The target is acetylglutamate kinase from Bacteroidota.

Target sequence: MKKLTIVKVGGKVIDEASALNAFLKSFSTLEGEKILIHGGGKIASDFGKKLGVEPKMIDGRRITDAETIDLVTMVYGGLVSKRIVSKLQALKVNAIGLTGADANVIPATKRPIGAIDYGFVGDVKPENINTEILKKLIDSGLIPVLAPLTHDGEGHMLNTNADTIAASVAAALAQQFEVKLIYCFEQPGVLSDFENKLVISEIKRAEVAGLKESGVINEGMLPKMDCALLALTHGAKSVRIGSFENLSALANDQSGTLISN

Starting binder sequence: GKVIIDSLSDEELEKLGVKLAEWLYYSEDADMPVEDIIAMIFAEDEEVKKLSPEAVEELKEVFYELVEKYGPEDLIKAVNEYR

The two are predicted to dock like this:
């Protein structure tokens, strides 16, 4: 199977032009087939204030109402996506910017109404991702850049967690590619010792339960750990977590925390 | 500010600070902004639930200011020193 590197980058990088330029330069040097998934950054909040679209919260949870989904669609799917694509084109990376609605790449279901109606928020299943179109795009020499947006098949865009999209895409493509998933954030990796900031080099799936019990894997880490385990369960070769400043080293197994079977 | 912080024990304030620092270390601003993380943690905490809505909003502001000033790495120390 061909090798595929899937990289997710957080919104802090999106918000700062010098950080974004440096990150995309590093991404452009990655050899072989690759996909970039990005967060949205603070730009949506800034435009929301200018447009009079106020954040909505219920019981500490953010709600995506009709005005909010329009706002994030414009910002994530338009401004941020095309900003990344244009910068990659300048680096001679033939990027194509996509939401999950484009070519029906990532269909989702609106999150069921339980105690809270989250509005236009999507839940993704790896088996529903359109891997055939992603493969065709990759085989054509294109580099997909995926925004954190999906759709319900009923004409509604859905706000969808970027970490979840990255894991689901990795899980879905692991049947056709040897997939490495890299989560880039601001920190050097998962800490074994939070006080002394000691980074763990490797976490095997069998160790996860013990590390949760000891508190090494804490509540803040659980969402990323759940995403990593999802990708590994579906056949991703590895998941690596580390600093966006070290992307080349992360891709070469020289930095961050490896999560493996 | 300080009057609202004195409504919670030192142990409770430290617990909130630790939980916030752990979430902030692994979170990304765009995917879960600081104010959303604070709101979520406070909405689920049994001692914070006992406070008036006005007191909760003041406590959120204090924690937000501490996060902006110190970041996640020093937050626990900052919470302890604020008292």
């Amino acid at each position: 199977m061909k090798k595929l590197t899937i990289v997710k980058v957080g919104g802090k990088v999106i918000d700062e032009a010098s950080a974004l330029n440096a990150f995309l330069k590093s991404f452009s040097t990655l050899e072989g087939e690759k996909i970039l998934i990005h967060g949205g950054g603070k730009i949506a909040s800034d435009f929301g204030k200018k447009l009079g679209v106020e954040p909505k919260m219920i019981d500490g949870r953010r709600i995506t109402d009709a005005e909010t989904i329009d706002l994030v669609t414009m910002v994530y799917g338009g401004l941020v996506s095309k900003r990344i694509v244009s910068k990659l084109q300048a680096l001679k990376v033939n990027a194509i910017g996509l939401t999950g609605a484009d070519a029906n790449v990532i269909p989702a279901t609106k999150r069921p109404i339980g105690a809270i109606d989250y509005g236009f928020v999507g839940d993704v299943k790896p088996e529903n991702i359109n891997t055939e179109i992603l493969k065709k795009l990759i085989d054509s020499g294109l580099i997909p850049v995926l925004a954190p947006l999906t759709h319900d098949g009923e004409g509604h865009m859905l706000n969808t967690n970027a970490d979840t999209i990255a894991a689901s895409v990795a899980a879905a493509l692991a049947q056709q590619f040897e997939v490495k998933l890299i989560y880039c954030f601001e920190q050097p990796g998962v800490l074994s010792d939070f006080e002394n900031k000691l980074v763990i080099s490797e976490i095997k799936r069998a160790e996860v339960a013990g590390l949760k019990e000891s508190g090494v894997i804490n509540e803040g880490m659980l969402p990323k750990m759940d995403c990593a385990l999802l990708a590994l369960t579906h056949g991703a070769k590895s998941v690596r977590i580390g600093s966006f400043e070290n992307l080349s080293a992360l891709a070469n197994d020289q930095s961050g925390t490896l999560i493996s079977n | 500010g300080k009057v609202i912080i004195d409504s919670l024990s030192d142990e409770e304030l430290e617990k909130l600070g630790v939980k916030l620092a752990e979430w902030l270390y692994y979170s990304e601003d765009a995917d879960m902004p600081v104010e959303d993380i604070i709101a979520m943690i406070f909405a689920e905490d049994e001692e914070v639930k006992k406070l008036s809505p006005e007191a909760v909003e003041e406590l959120k502001e204090v924690f937000y200011e501490l996060v902006e000033k110190y970041g996640p790495e020093d937050l626990i120390k900052a919470v302890n020193e604020y008292r």

All structures and outcomes here are computed rather than measured, so real binding may differ.

Q: Is histidine in place of the binder's Asp36, in helix 2, predicted to be beneficial, detrimental or neutral?

A: Strongly detrimental, so the starting design stays. Asp36 rests against the target's Met57 and forms a salt bridge with its Arg62. With histidine, the model finds no reliable placement for the binder, which leaves the cause uncertain.

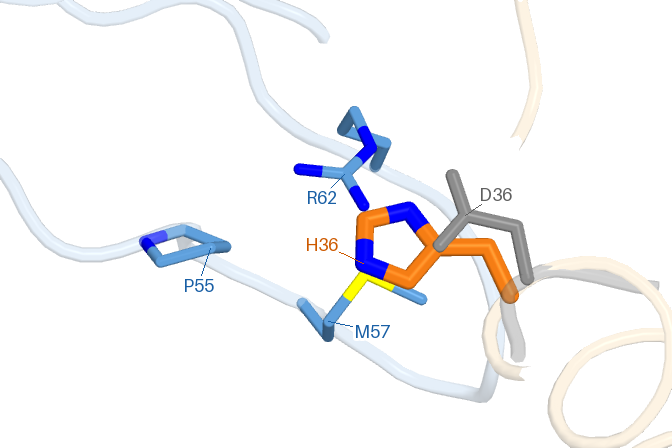
Histidine (orange) in place of Asp36 (gray), laid onto the earlier design's pose, with the target's Pro55, Met57 and Arg62 in blue. These views use one predicted model apiece and draw its polar contacts as dashes; the text goes by what most predictions agree on, which may be fewer bonds.

Q: Is predicted binding diminished with glutamine in place of Glu28, in the loop after helix 1?

A: No, it is enhanced, and this becomes the best design so far. Glu28 pairs with the target's Lys8 and Lys224 but also lies near its acidic Asp163. Glutamine only grazes the target's Lys12, while the binder's Asp29 takes over the spot by Lys8 and Asp163. This loop may do better with less negative charge.

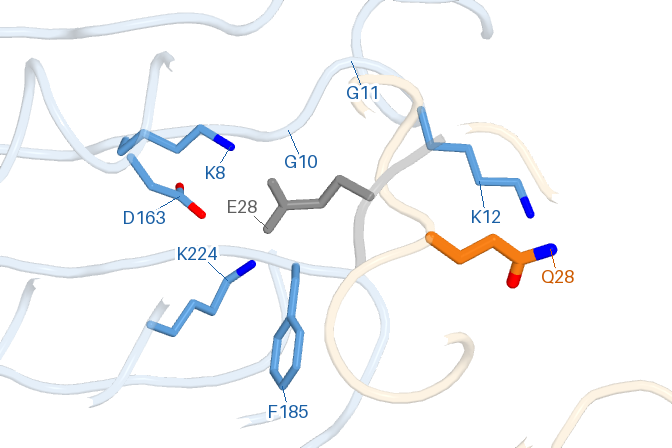
Glutamine in place of Glu28, with the target's Lys8, Lys12, Asp163 and Lys224.

Q: Do arginine in place of Lys19 and glutamine in place of Glu22, both in helix 1, with aspartate in place of loop residue Pro72, make a better predicted binder?

A: Yes, and all three are carried forward. Arg19 keeps the salt bridge to the target's Glu219. Gln22 adds a hydrogen bond to the target's Asn218 and contact with its Phe194. Asp72 hydrogen-bonds to the target's Gln187, where proline had no lasting contact. The binder also shifts, and no single replacement can be credited.

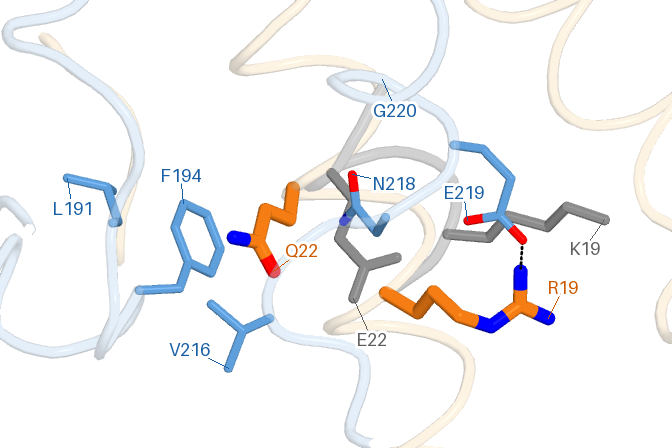
Glutamine in place of Glu22 and arginine in place of Lys19, with the target's Phe194, Asn218 and Glu219.

Q: Where does aspartate in place of Ala39, in helix 2, belong: stronger predicted binder, weaker, or no change?

A: No change, so it is not kept. Neither residue holds a contact with the target in the current pose, which may be why the charge is tolerated.

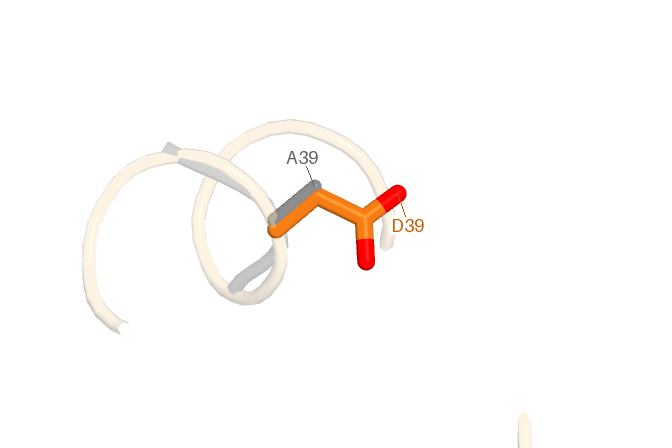
Aspartate in place of Ala39, with no target residue close enough to draw.

Q: Which predicted label fits serine in place of Asp31, glutamate in place of Met32 and histidine in place of Asp72, all in loops: beneficial, detrimental or neutral?

A: Strongly detrimental, and they are dropped. Asp31 hydrogen-bonds to the backbone of the target's Gly40 and Gly41, and Met32 lies against its Arg62. Ser31 and Glu32 lose these contacts and the pose moves, although His72 still bonds to the target's Gln187. Backbone NH groups suit a carboxylate, so losing Asp31 is a plausible but unisolated cause.

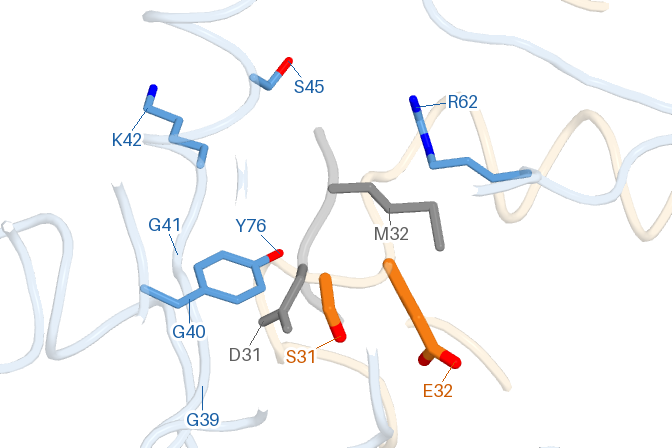
Serine in place of Asp31 and glutamate in place of Met32, with the target's Gly40, Gly41 and Arg62.

Q: Does methionine in place of loop residue Ala30 diminish predicted binding?

A: No, it is about the same, and alanine stays. Alanine has no stable contact here, and the longer side chain merely brushes the target's Gly41.

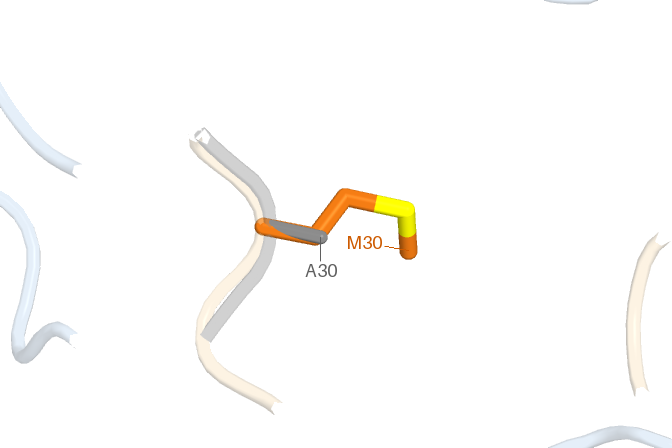
Methionine in place of Ala30, with no target residue close enough to draw.

Q: Is the variant with leucine in place of Tyr26, in helix 1, expected to bind better than the best design so far?

A: No, it is a poorer predicted binder, and tyrosine stays. Tyr26 nestles among the target's Phe185, Leu191, Asn218, Gly220 and Met221 and hydrogen-bonds to the Leu191 backbone. Leucine retains only Gly220 and Met221, apparently lacking the reach and the hydroxyl this pocket favors.

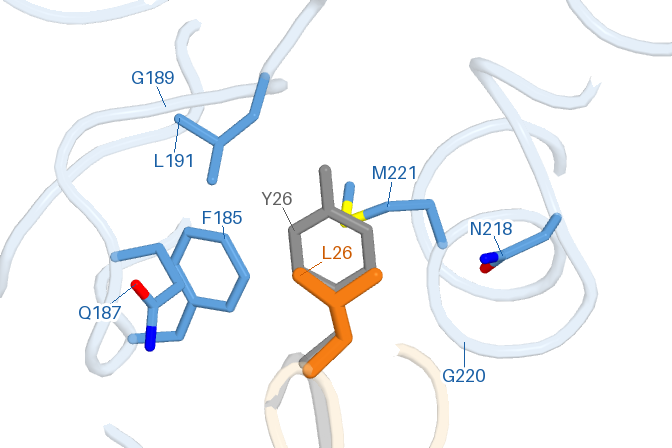
Leucine in place of Tyr26, with the target's Phe185, Leu191, Gly220 and Met221.

Q: Take phenylalanine in place of Tyr25 in helix 1, valine in place of Ser27 in the next loop, and threonine in place of Asp36. Is the prediction stronger, weaker or unchanged?

A: Weaker, so none is kept. Tyr25 hydrogen-bonds to the target's Gln187 and touches its Leu191, Phe194 and Lys197, whereas phenylalanine keeps only Phe194. Val27 sits closer against the target's Gly220, and Thr36 trades the Arg62 salt bridge for contact with Met57. The missing tyrosine hydroxyl may matter, but the effects cannot be separated.

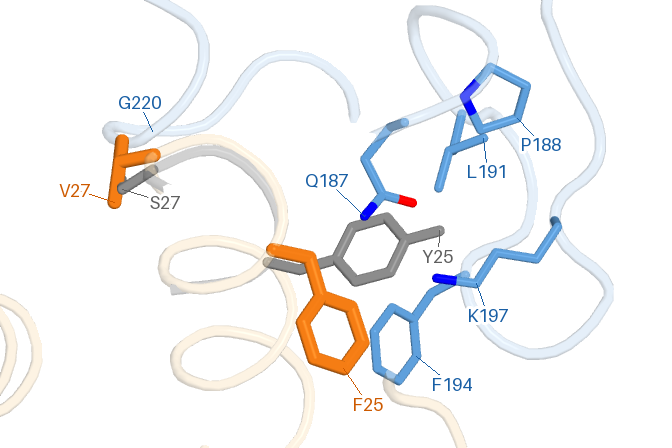
Phenylalanine in place of Tyr25 and valine in place of Ser27, with the target's Gln187, Leu191, Phe194 and Gly220.

Q: Is alanine in place of Leu66, in helix 4, predicted to be beneficial, detrimental or neutral?

A: Beneficial, making this the best design so far. Neither residue has a lasting target contact, so direct interactions do not explain it. The binder's Arg19 and Trp23 gain contacts with the target's Glu219 and Asn218, respectively, perhaps because helix 1 settles differently.

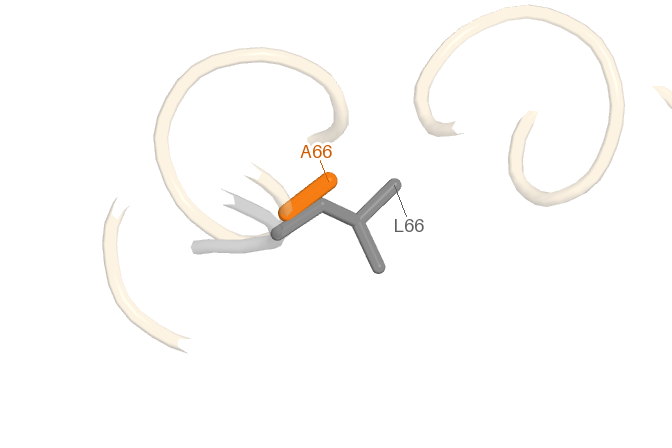
Alanine in place of Leu66, with no target residue close enough to draw.

Q: Is predicted binding diminished with lysine in place of Arg19, leucine in place of loop residue Asp29, and serine in place of Asp74 in helix 5?

A: Yes, greatly, and the variant is set aside. Each position loses salt bridging to the target: 19 with Glu219, 29 with Lys8 and Lys224, and 74 with Lys12. Leu29 lies against the target's Phe185, Met221 and Lys224 but cannot balance a charge. The combined loss probably hurts, though each share is unknown.

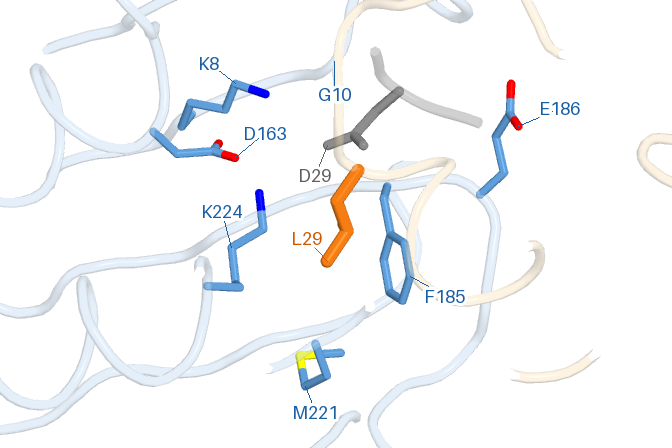
Leucine in place of Asp29, with the target's Lys8, Phe185, Met221 and Lys224.

Q: Does phenylalanine in place of Arg19, on its own, make a better predicted binder?

A: No, a far poorer one, so arginine stays. The ring touches the target's Asn218 but gives up the backbone hydrogen bond to it and the salt bridge to Glu219. Neighboring helix 1 contacts disappear too, suggesting that a long, positive side chain helps seat this helix.

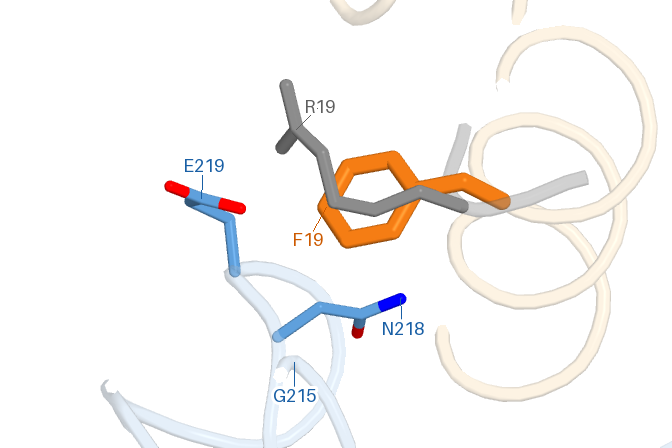
Phenylalanine in place of Arg19, with the target's Asn218 and Glu219.

Q: How does histidine in place of Trp23, in helix 1, sort in the prediction: stronger, weaker or no change?

A: No change, and tryptophan is retained. Both rings lie against the target's Glu219 and Gly220, and the backbone hydrogen bond to its Asn218 persists. The smaller ring seems sufficient.

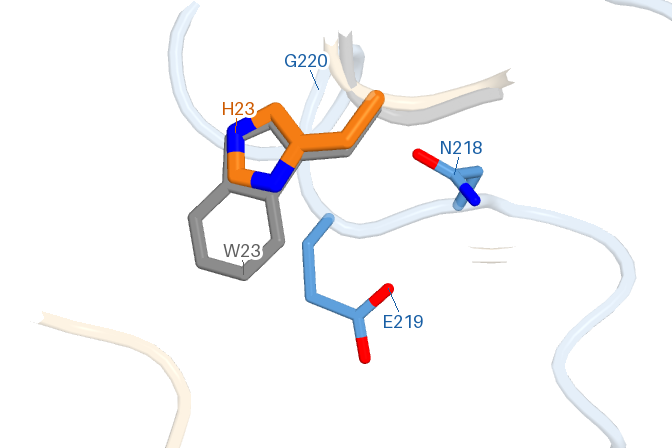
Histidine in place of Trp23, with the target's Asn218, Glu219 and Gly220.

Q: Would you label methionine in place of Asp36 beneficial, detrimental or neutral for predicted binding?

A: Neutral, so aspartate stays. Methionine gives up the salt bridge but lies along the target's Pro55, Met57 and Arg62. Charge therefore seems dispensable here. A flexible chain may fit where histidine's ring did not, although histidine was tried in an earlier design.

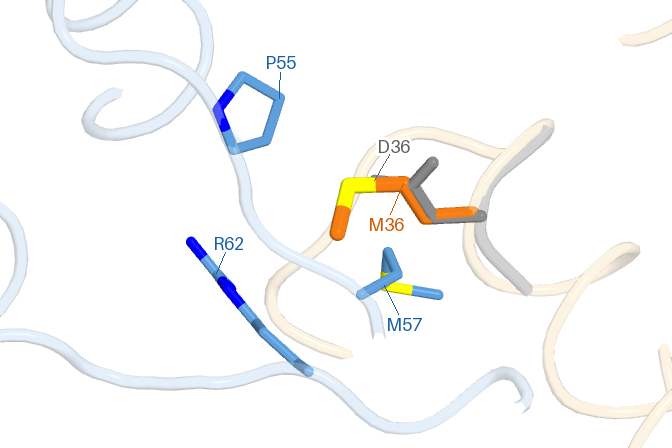
Methionine in place of Asp36, with the target's Pro55, Met57 and Arg62.

Q: Is predicted binding diminished by histidine in place of Ala21, in helix 1?

A: Yes, and alanine stays. Alanine just grazes the target's Phe194, and histidine makes no lasting contact. The binder's Val18 and Arg19 also lose contacts, so the added bulk may disturb how the helix sits.

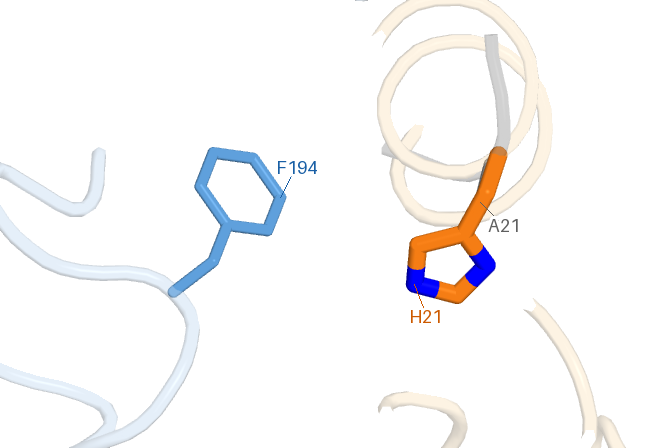
Histidine in place of Ala21, with the target's Phe194.

Q: Do aspartate in place of Arg19, methionine in place of Gln22 and asparagine in place of Gln28 give a better predicted binder?

A: No, a poorer one, and they are dropped. Asp19 keeps the backbone bond to the target's Asn218 but cannot pair with its Glu219. Met22 preserves contact with the target's Phe194 and Asn218, while the shorter Asn28 loosens contact with its Glu186. The charge reversal is a likely contributor, though it is not tested alone.

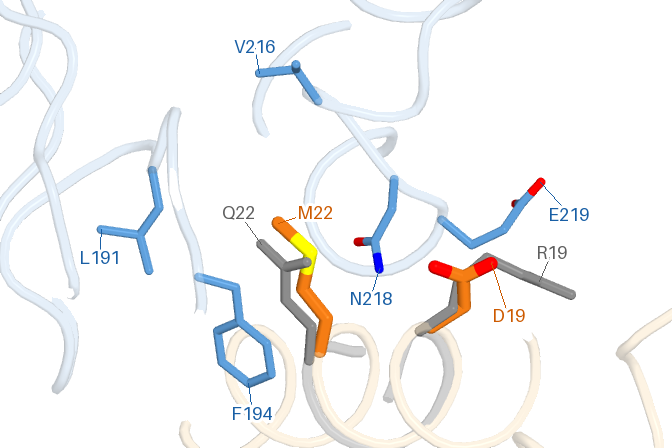
Methionine in place of Gln22 and aspartate in place of Arg19, with the target's Phe194, Asn218 and Glu219.

Q: Into which predicted bin does arginine in place of Tyr70, in helix 4, fall: stronger, weaker or no change?

A: No change, so tyrosine stays. Arginine turns a hydrogen bond with the target's Glu195 into a salt bridge, keeping contact with its Phe194 and the backbone bond to its Lys197. The exchange appears roughly even.

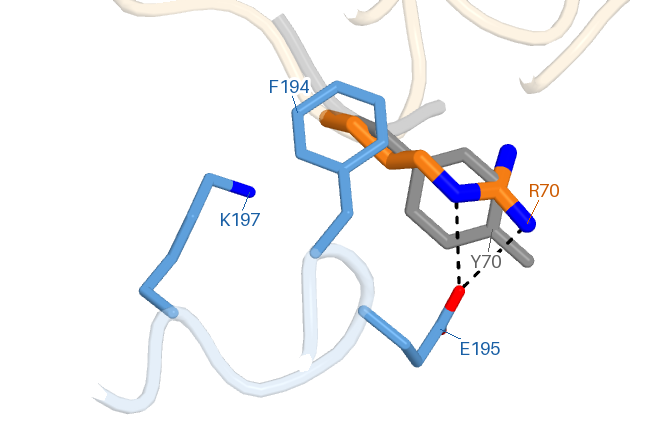
Arginine in place of Tyr70, with the target's Phe194, Glu195 and Lys197.

The best design overall carries Arg19, Gln22, Gln28, Ala66 and Asp72. It is predicted to bind far better than the start, with a confidently modelled interface.

Final binder sequence: GKVIIDSLSDEELEKLGVRLAQWLYYSQDADMPVEDIIAMIFAEDEEVKKLSPEAVEELKEVFYEAVEKYGDEDLIKAVNEYR

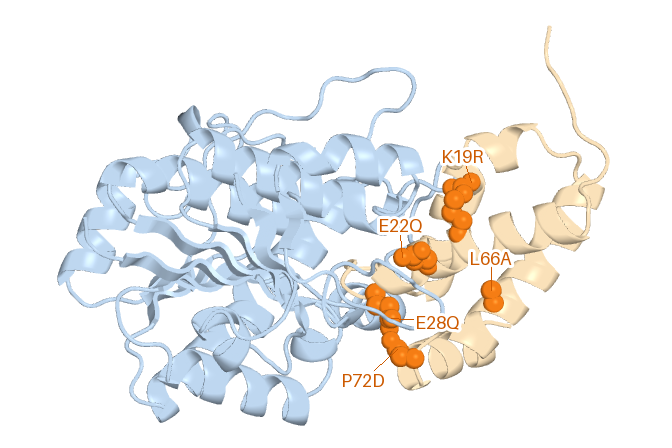
The final complex, with the target pale blue, the binder pale orange and the side chains that differ from the start as orange spheres.

The predictions favor a binder anchored by helix 1, with arginine at 19 facing the target's Glu219 and tyrosine at 26 filling the pocket by its Phe185, Leu191 and Met221. With less certainty, since they were replaced only in groups, they also favor Tyr25 against the target's Gln187 and Phe194, and aspartates at 29, 31 and 74 facing its lysines and glycine-rich loop.

Elsewhere in the binder, the models prefer uncharged glutamine to glutamate at 28, and alanine at 21 and 66, while 23, 30, 39 and 70 tolerate the alternatives tried. Position 36 accepts aspartate or methionine. The predictions argue against histidine at 21 or 36, leucine at 26, phenylalanine at 19, and stripping away several charge pairs at once.